Substitutions in a nanobody modelled against UvsE

The target is the UV damage repair endonuclease UvsE from Bacillota, possibly a single domain of it.

Target sequence: MSTNIKRRLVIENDEKNYTINDVLLISSKIGIPVVFDNLHHEINGDNSDIKEIILKCRKTWREKDGLQKIHYSQQAKGKKVGKHSDTIEPKTFLNFLKKIKGIDLDIMFEVKDKNISVEKIHDILKNKAHV

Starting nanobody (VHH), numbered sequentially along the chain: QVQLQESGGGLVQAGGSLRLSCAASGTDVGTISMGWYRQAPGKQREWVAGIFSSGSIYYADFVKGRFTISRDNAKNTVFLQMNSLKPEDTAVYYCNRLLFDSDLGKAPWGKGTQVTVSS

A model of the two together, with the target as the first chain:
């Protein structure tokens, strides 16, 4: 089965069983890329420097795998543990971006209003660059 | 075995304060995600506050700003400081590890600690 037909095989830290360090170890053994999930790490991780974590994950992405991807979401206010917010709160996201400045990667928002959040963040970034 | 003991509840007038404690044994509260839940008579148990293993803290909308969760790793204890209490805060309060949807019906619960807020 060609790689163009099957779903891309990646491994991601989860909120319950596998930490980011666990999946990095698995990746070192079987050679698949690691997708970092920020909210899962908040829930099932530690207070390690996020940029250092993302740089470690970057090493698992080879040229054939394409640009590194991460998943980004925010905890839904007042909802069960791990419930994604419906939309991205911009100041919190911009602070996250400052922590990872200089890394070239794709950020996949895991929120209900995906395209709306992408446009909202894009507009804010355009306005900050003007100022 | 993991054991969690809630304490610090009581009767208090509206506007008052209470500090709940969750003393743990058989686990290290500094390395797992911990939370407070409450259940009023005739209502479902609901999440109140949580402290993730990373140290991130989250609150339910109805309690944010009035309650503060914290932990003391040396005492292996999680706290809930409850200020500006309202009659609708009356409930039995429980601590547990933070629970996911798949675990809610399976989790064992302790006796809890009663909080009663009079007007």
């Amino acid at each position: 089965m060609s790689t163009n037909i099957k779903r891309r095989l990646v491994i991601e830290n989860d909120e319950k069983n596998y930490t980011i360090n666990d999946v990095l170890l698995i990746s070192s053994k079987i050679g698949i890329p690691v997708v970092f999930d920020n909210l899962h790490h908040e829930i099932n991780g530690d207070n390690s420097d996020i940029k250092e974590i993302i740089l470690k994950c970057r090493k698992t992405w080879r040229e054939k795998d394409g640009l590194q991807k991460i998943h980004y979401s925010q905890q839904a206010k007042g909802k069960k543990v791990g419930k994604h917010s419906d939309t991205i709160e911009p100041k919190t996201f911009l602070n996250f971006l400052k922590k990872i400045k200089g890394i070239d990667l794709d950020i996949m928002f895991e929120v209900k209003d995906k395209n709306i959040s992408v446009e909202k963040i894009h507009d804010i970034l355009k306005n900050k660059a003007h100022v | 075995q993991v054991q969690l003991q809630e304490s610090g509840g009581g009767l208090v007038q509206a506007g008052g304060s209470l500090r709940l404690s969750c003393a743990a044994s058989g686990t290290d509260v500094g390395t797992i995600s911990m939370g407070w839940y409450r259940q009023a008579p005739g209502k479902q148990r609901e999440w109140v506050a949580g402290i993730f293993s990373s140290g991130s803290i989250y609150y339910a909308d109805f309690v944010k700003g009035r309650f503060t969760i914290s932990r003391d790793n040396a005492k292996n204890t999680v706290f809930l400081q409850m200020n500006s209490l309202k009659p609708e805060d009356t409930a039995v309060y429980y601590c547990n590890r933070l629970l996911f949807d798949s675990d809610l019906g399976k989790a064992p619960w302790g006796k809890g600690t009663q909080v009663t807020v009079s007007s």

All structures and binding effects described here are predictions from modelled complexes, and none is a measurement.

S33T adds a methyl group to Ser33 in the binder's CDR1. The serine has no assignable partners, because the starting design cannot be placed reliably on the target. The variant is predicted to be the weaker binder, and the starting sequence remains the working design. Its placement is also uncertain, so contacts offer no explanation.

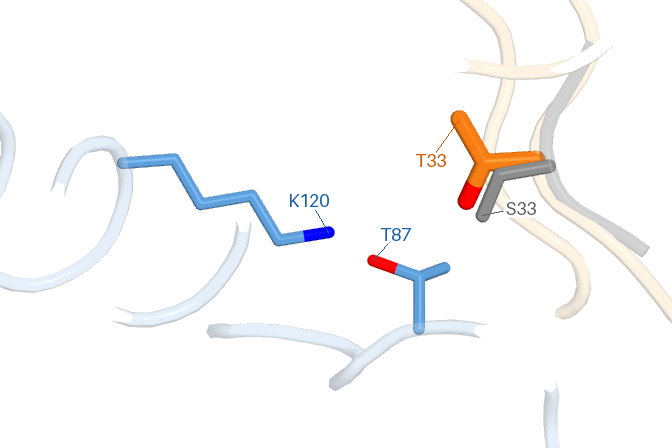
S33T near target Thr87 and Lys120, with the previous binder overlaid on the new pose; the old side chain is gray, the new one orange and target residues blue. Here and below, any dashes link polar atoms that lie close in one sampled model; the description keeps to bonds found in a majority of the models.

Y58V replaces Tyr58 in CDR2, whose contacts are likewise undefined, with a small branched side chain. Following this substitution, the binder is expected to hold the target less tightly. No dependable pose emerges to show whether the ring or its hydroxyl is missed.

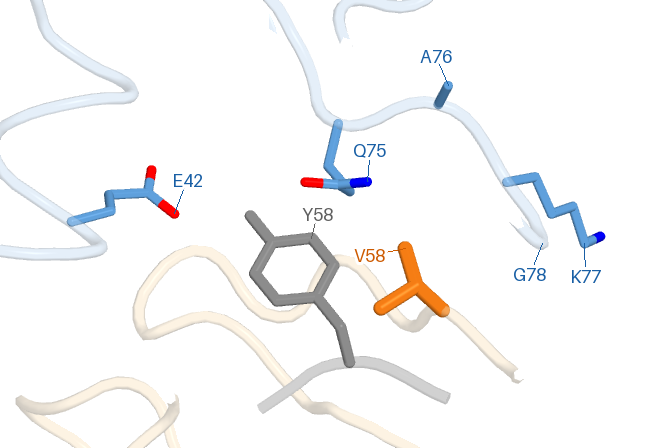
Y58V with target Glu42, Gln75, Ala76, Lys77 and Gly78.

Y58R puts a long, positively charged side chain in place of the same tyrosine. Predicted affinity worsens. The complex remains unresolved, so the loss cannot be attributed to a particular charge interaction.

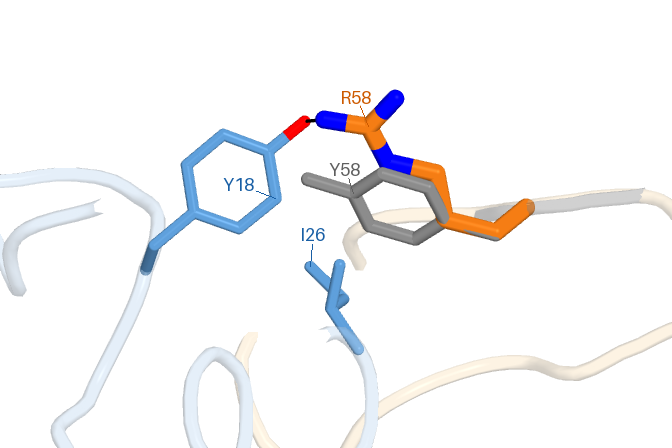
Y58R near target Tyr18 and Ile26, with the previous binder overlaid on the new pose.

F52S exchanges Phe52 in CDR2, also without known partners, for a small polar residue. It counts as a loss for predicted binding. Removing the ring may take away useful nonpolar surface, although the model is too uncertain to confirm this.

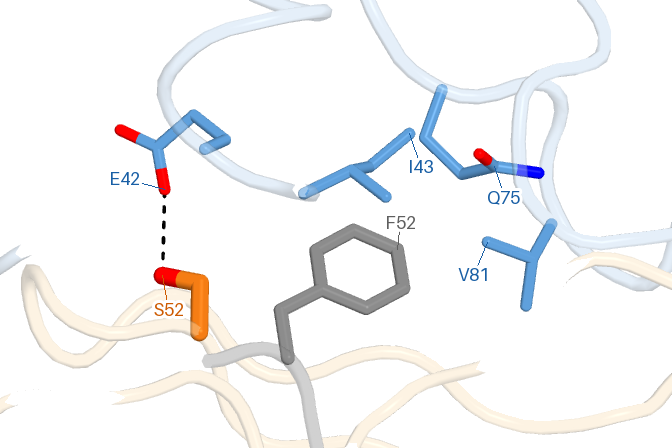
F52S with target Glu42, Ile43, Gln75 and Val81.

L104I moves the side-chain branch of Leu104, a CDR3 residue with no established contacts, closer to the backbone. The variant is predicted to be neither stronger nor weaker than the working design and is not retained. Ile104 makes no persistent contact with the target, consistent with a neutral exchange.

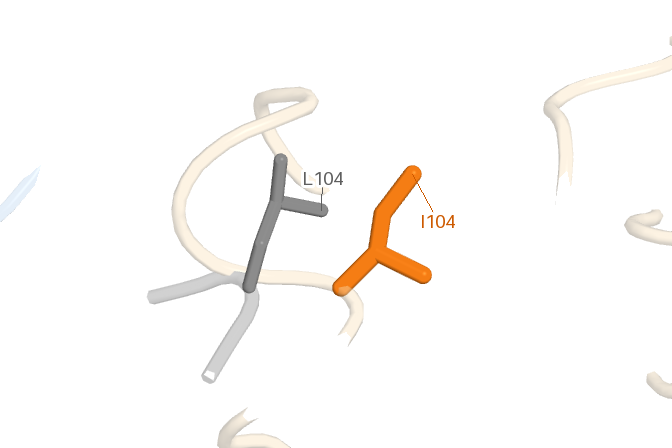
L104I, with the previous binder overlaid on the new pose and no target residue close enough to draw.

S102L makes Ser102 in CDR3, whose surroundings are undetermined, larger and hydrophobic. The binder is then expected to bind less tightly. The leucine cannot be located with confidence, leaving the cause open.

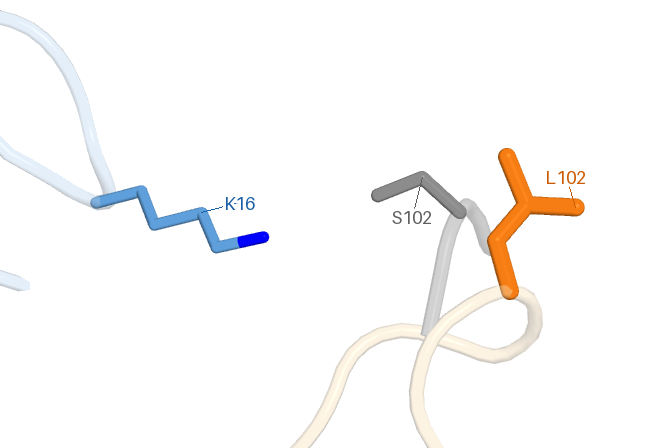
S102L with target Lys16.

D103F trades the negative charge of the neighbouring Asp103, again without defined partners, for an aromatic ring. Computed affinity declines. In the absence of a trustworthy pose, the effects of lost charge and added bulk cannot be separated.

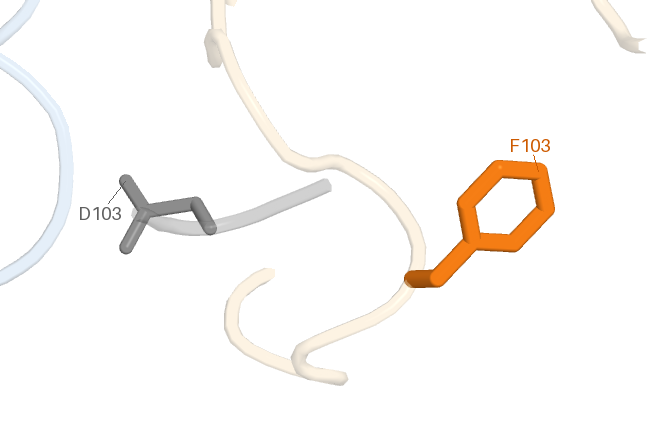
D103F, with the previous binder overlaid on the new pose and no target residue close enough to draw.

S54V replaces the hydroxyl-bearing Ser54 of CDR2, as yet unplaced on the target, with a nonpolar residue. The substitution is unfavorable for predicted binding. Valine lacks serine's side-chain hydrogen bonding, which may matter, but the model identifies no partner for either.

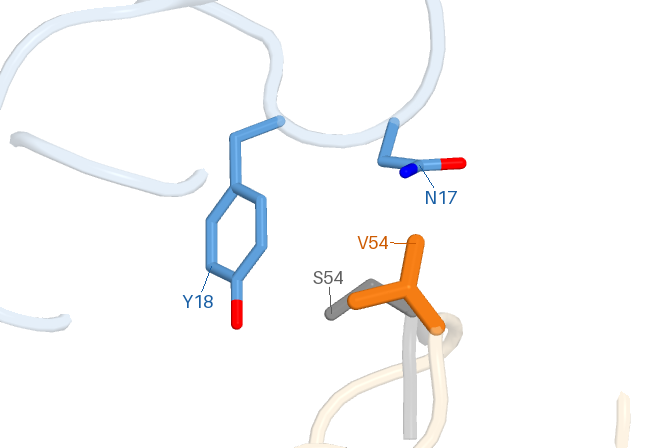
S54V near target Asn17 and Tyr18, with the previous binder overlaid on the new pose.

Y58I returns to Tyr58, still without assigned contacts, and introduces isoleucine. This variant is modelled as the weaker binder, and its orientation is unsettled. Neither branched aliphatic residues nor arginine appear to stand in for tyrosine in the starting sequence.

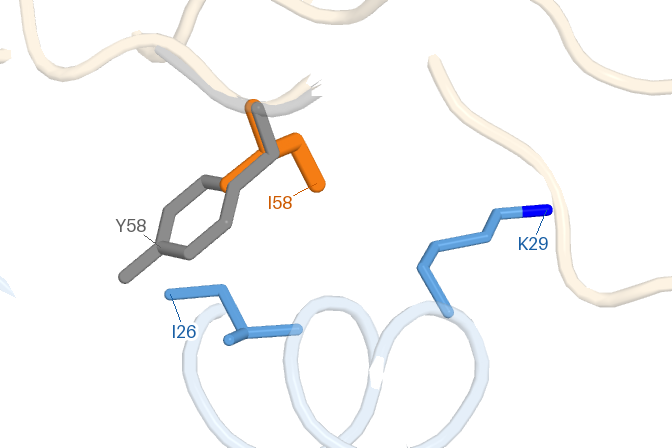
Y58I near target Ile26 and Lys29, with the previous binder overlaid on the new pose.

L104V shortens Leu104 in CDR3, for which the starting model supplies no partners. Following this substitution, the binder is predicted to bind more tightly, and the variant becomes the working design. Val104 has no lasting contact with the target, so the benefit is probably indirect. Isoleucine has the same kind of branching but is neutral, suggesting that smaller size may matter to the loop.

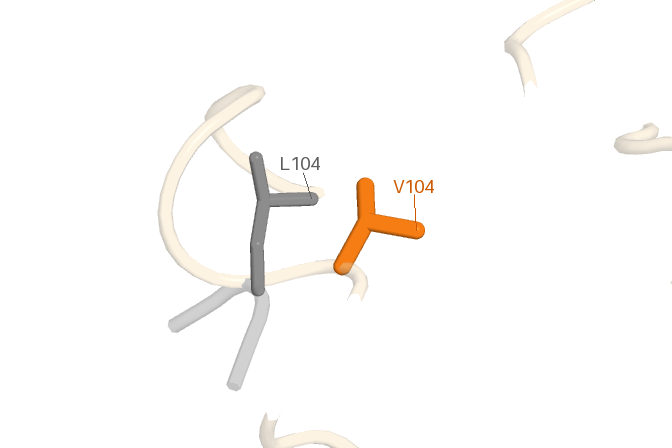
L104V, with the previous binder overlaid on the new pose and no target residue close enough to draw.

F52Y adds a hydroxyl to binder Phe52, which in the working design rests against target Leu39, Glu42 and Gln75. Predicted affinity is maintained, and phenylalanine is kept. The pose shifts, with Tyr52 lying against target Glu42, Ile43 and Val81 and hydrogen bonding to Gln75. Binder Ser33 moves its hydrogen bond from the target backbone at Glu42 to that at Ile43, and binder Ser53 gains bonds to the backbone at Ile43 and Gly45. Binder Thr31, however, loses its packing and backbone hydrogen bond with target Asn47. These changes plausibly cancel. Given the loss with serine, position 52 seems to suit an aromatic ring.

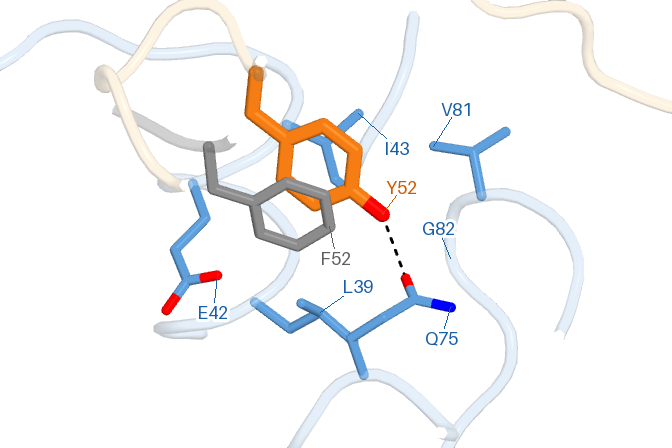
F52Y with target Leu39, Glu42, Ile43, Gln75, Val81 and Gly82.

Y58N places a small amide at binder position 58, where the tyrosine now lies against target Gln75 and Lys77. The substitution is neutral for predicted binding and is not carried forward. Asn58 still touches Lys77 and hydrogen bonds to the target backbone at Ala76 and Gly78, while binder Asp61 gains a salt bridge with target Lys79. Polar contacts with this loop may compensate for the missing ring. Valine, arginine and isoleucine were tested before L104V, so they are not strictly comparable with asparagine.

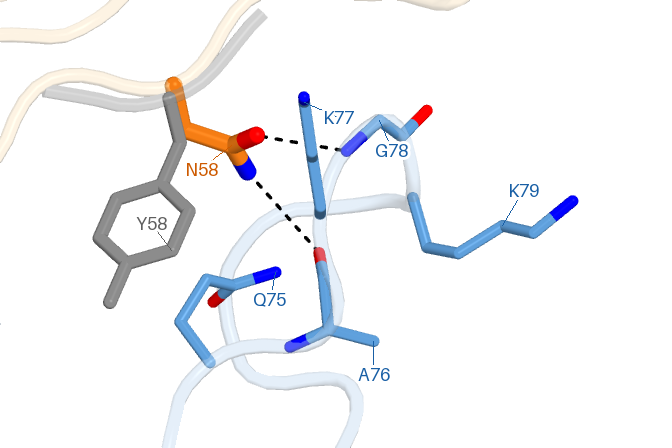
Y58N with target Gln75, Ala76, Lys77, Gly78 and Lys79.

F100Y extends Phe100 in CDR3, which contacts target Glu15 and Gly82, by a hydroxyl. The variant is predicted to be a much weaker binder and is set aside. It no longer adopts a reliable pose. The site may lack room for a longer side chain or a partner for its polar tip.

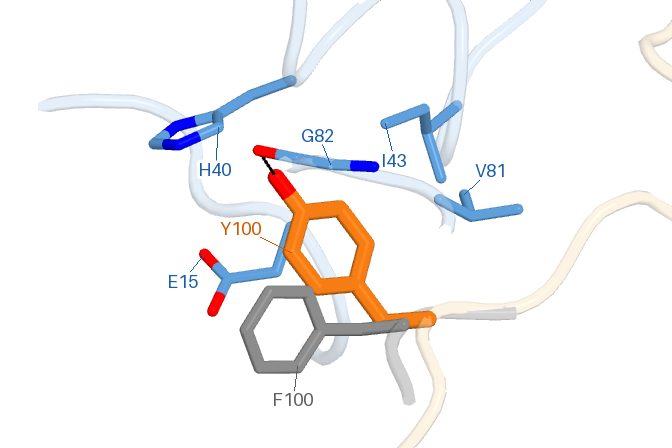
F100Y with target Glu15, His40, Ile43, Val81 and Gly82.

F100P replaces that phenylalanine, and its contacts with target Glu15 and Gly82, with a compact residue that constrains the backbone. The binder is now expected to bind more tightly, and the substitution joins L104V in the working design. Pro100 sits against target Glu15 and Lys16. Binder Ser53 gains packing and a backbone-to-backbone hydrogen bond with target Glu42, binder Ser33 switches its backbone partner from Glu42 to Ile43, and binder Tyr58 loses contact with target Lys77. Together with the tyrosine result, this suggests that a small nonpolar residue fits best here. Stiffening of CDR3 may also contribute.

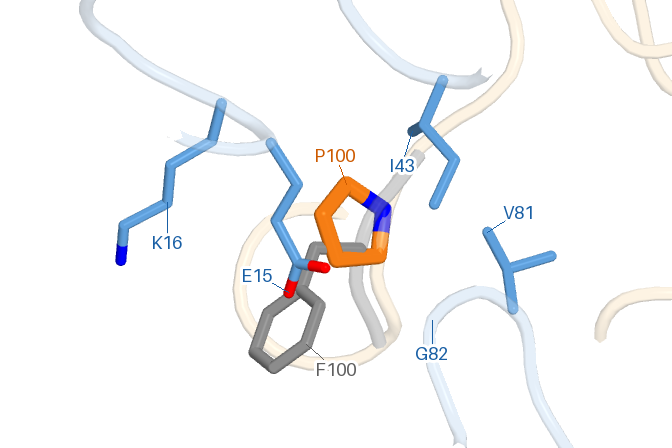
F100P with target Glu15, Lys16, Ile43, Val81 and Gly82.

L99S makes Leu99 in CDR3, which only grazes target Val81, small and polar. Predicted affinity improves greatly, and the substitution is retained. Ser99 has just as little contact with Val81, but its neighbours change partners. Binder Arg97 gains a hydrogen bond to the backbone of target Gly45, and binder Lys106 gains one to target Asn44 while escaping the like charge of target Lys16. Binder Asp101 and Asp103 lose contact with target Lys80 and Lys16, respectively. The smaller residue probably lets CDR3 settle into an arrangement with better hydrogen bonding and less repulsion.

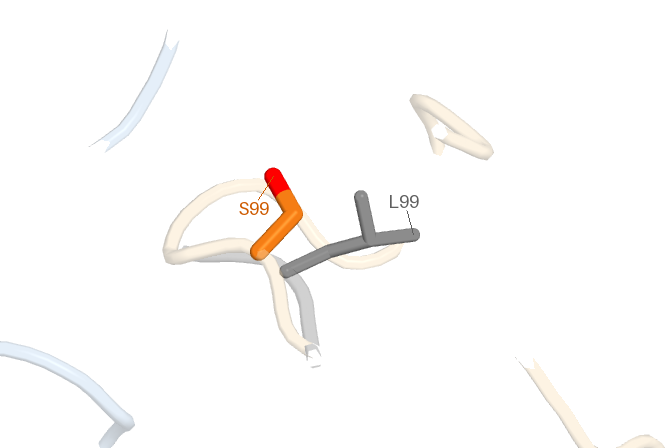
L99S, with no target residue close enough to draw.

The best design overall is L99S+F100P+L104V. It is predicted to bind far better than the starting nanobody, and its interface is modelled with confidence.

Final sequence: QVQLQESGGGLVQAGGSLRLSCAASGTDVGTISMGWYRQAPGKQREWVAGIFSSGSIYYADFVKGRFTISRDNAKNTVFLQMNSLKPEDTAVYYCNRLSPDSDVGKAPWGKGTQVTVSS

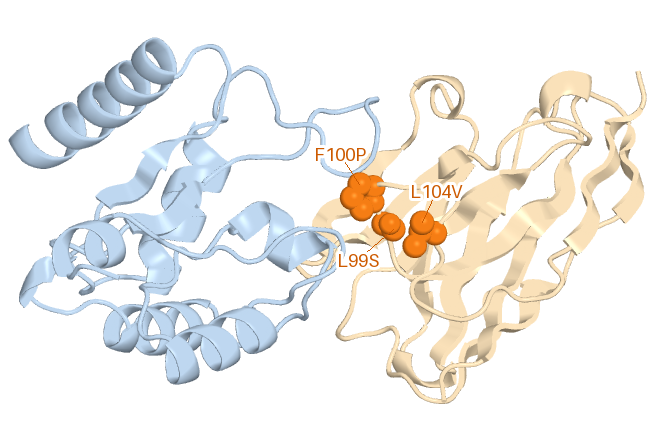
The whole final complex, with the target pale blue, the binder pale orange and side chains that differ from the start as orange spheres.

The predictions favor a binder that packs against the helical target residues Leu39, Glu42 and Ile43 and hydrogen bonds to the backbone there and in the following loop. An aromatic residue at binder position 52 covers that patch and target Gln75. Small hydroxyl-bearing residues suit its surroundings: binder Ser33 bonds to the backbone of target Ile43, Ser53 to that of Glu42 and Asp46, and Ser54 to Glu42. Binder Gly30 and Thr31 hold target Asn47. On the target's other contacted stretch, from Gln75 to Val81, binder Tyr58 meets Gln75 and Lys77, framework Asp61 pairs with the backbone of Gly78, and framework Trp47 and CDR3 Leu98 give nonpolar cover to Val81.

In CDR3, the predictions favor serine at 99, proline at 100 against target Glu15 and Lys16, and valine at 104. Long polar side chains at binder Arg97 and Lys106 reach target Gly45 and Asn44, and Lys106 also bonds to the backbone of Glu15. Tyrosine at 52 and asparagine at 58 are tolerated without predicted gain. The clearest things to avoid are tyrosine at 100 and, by inference, a positive charge beside target Lys16. Threonine at 33, serine at 52, valine at 54, valine, isoleucine or arginine at 58, leucine at 102 and phenylalanine at 103 are also disfavored, although only on evidence from the starting sequence, whose pose is uncertain.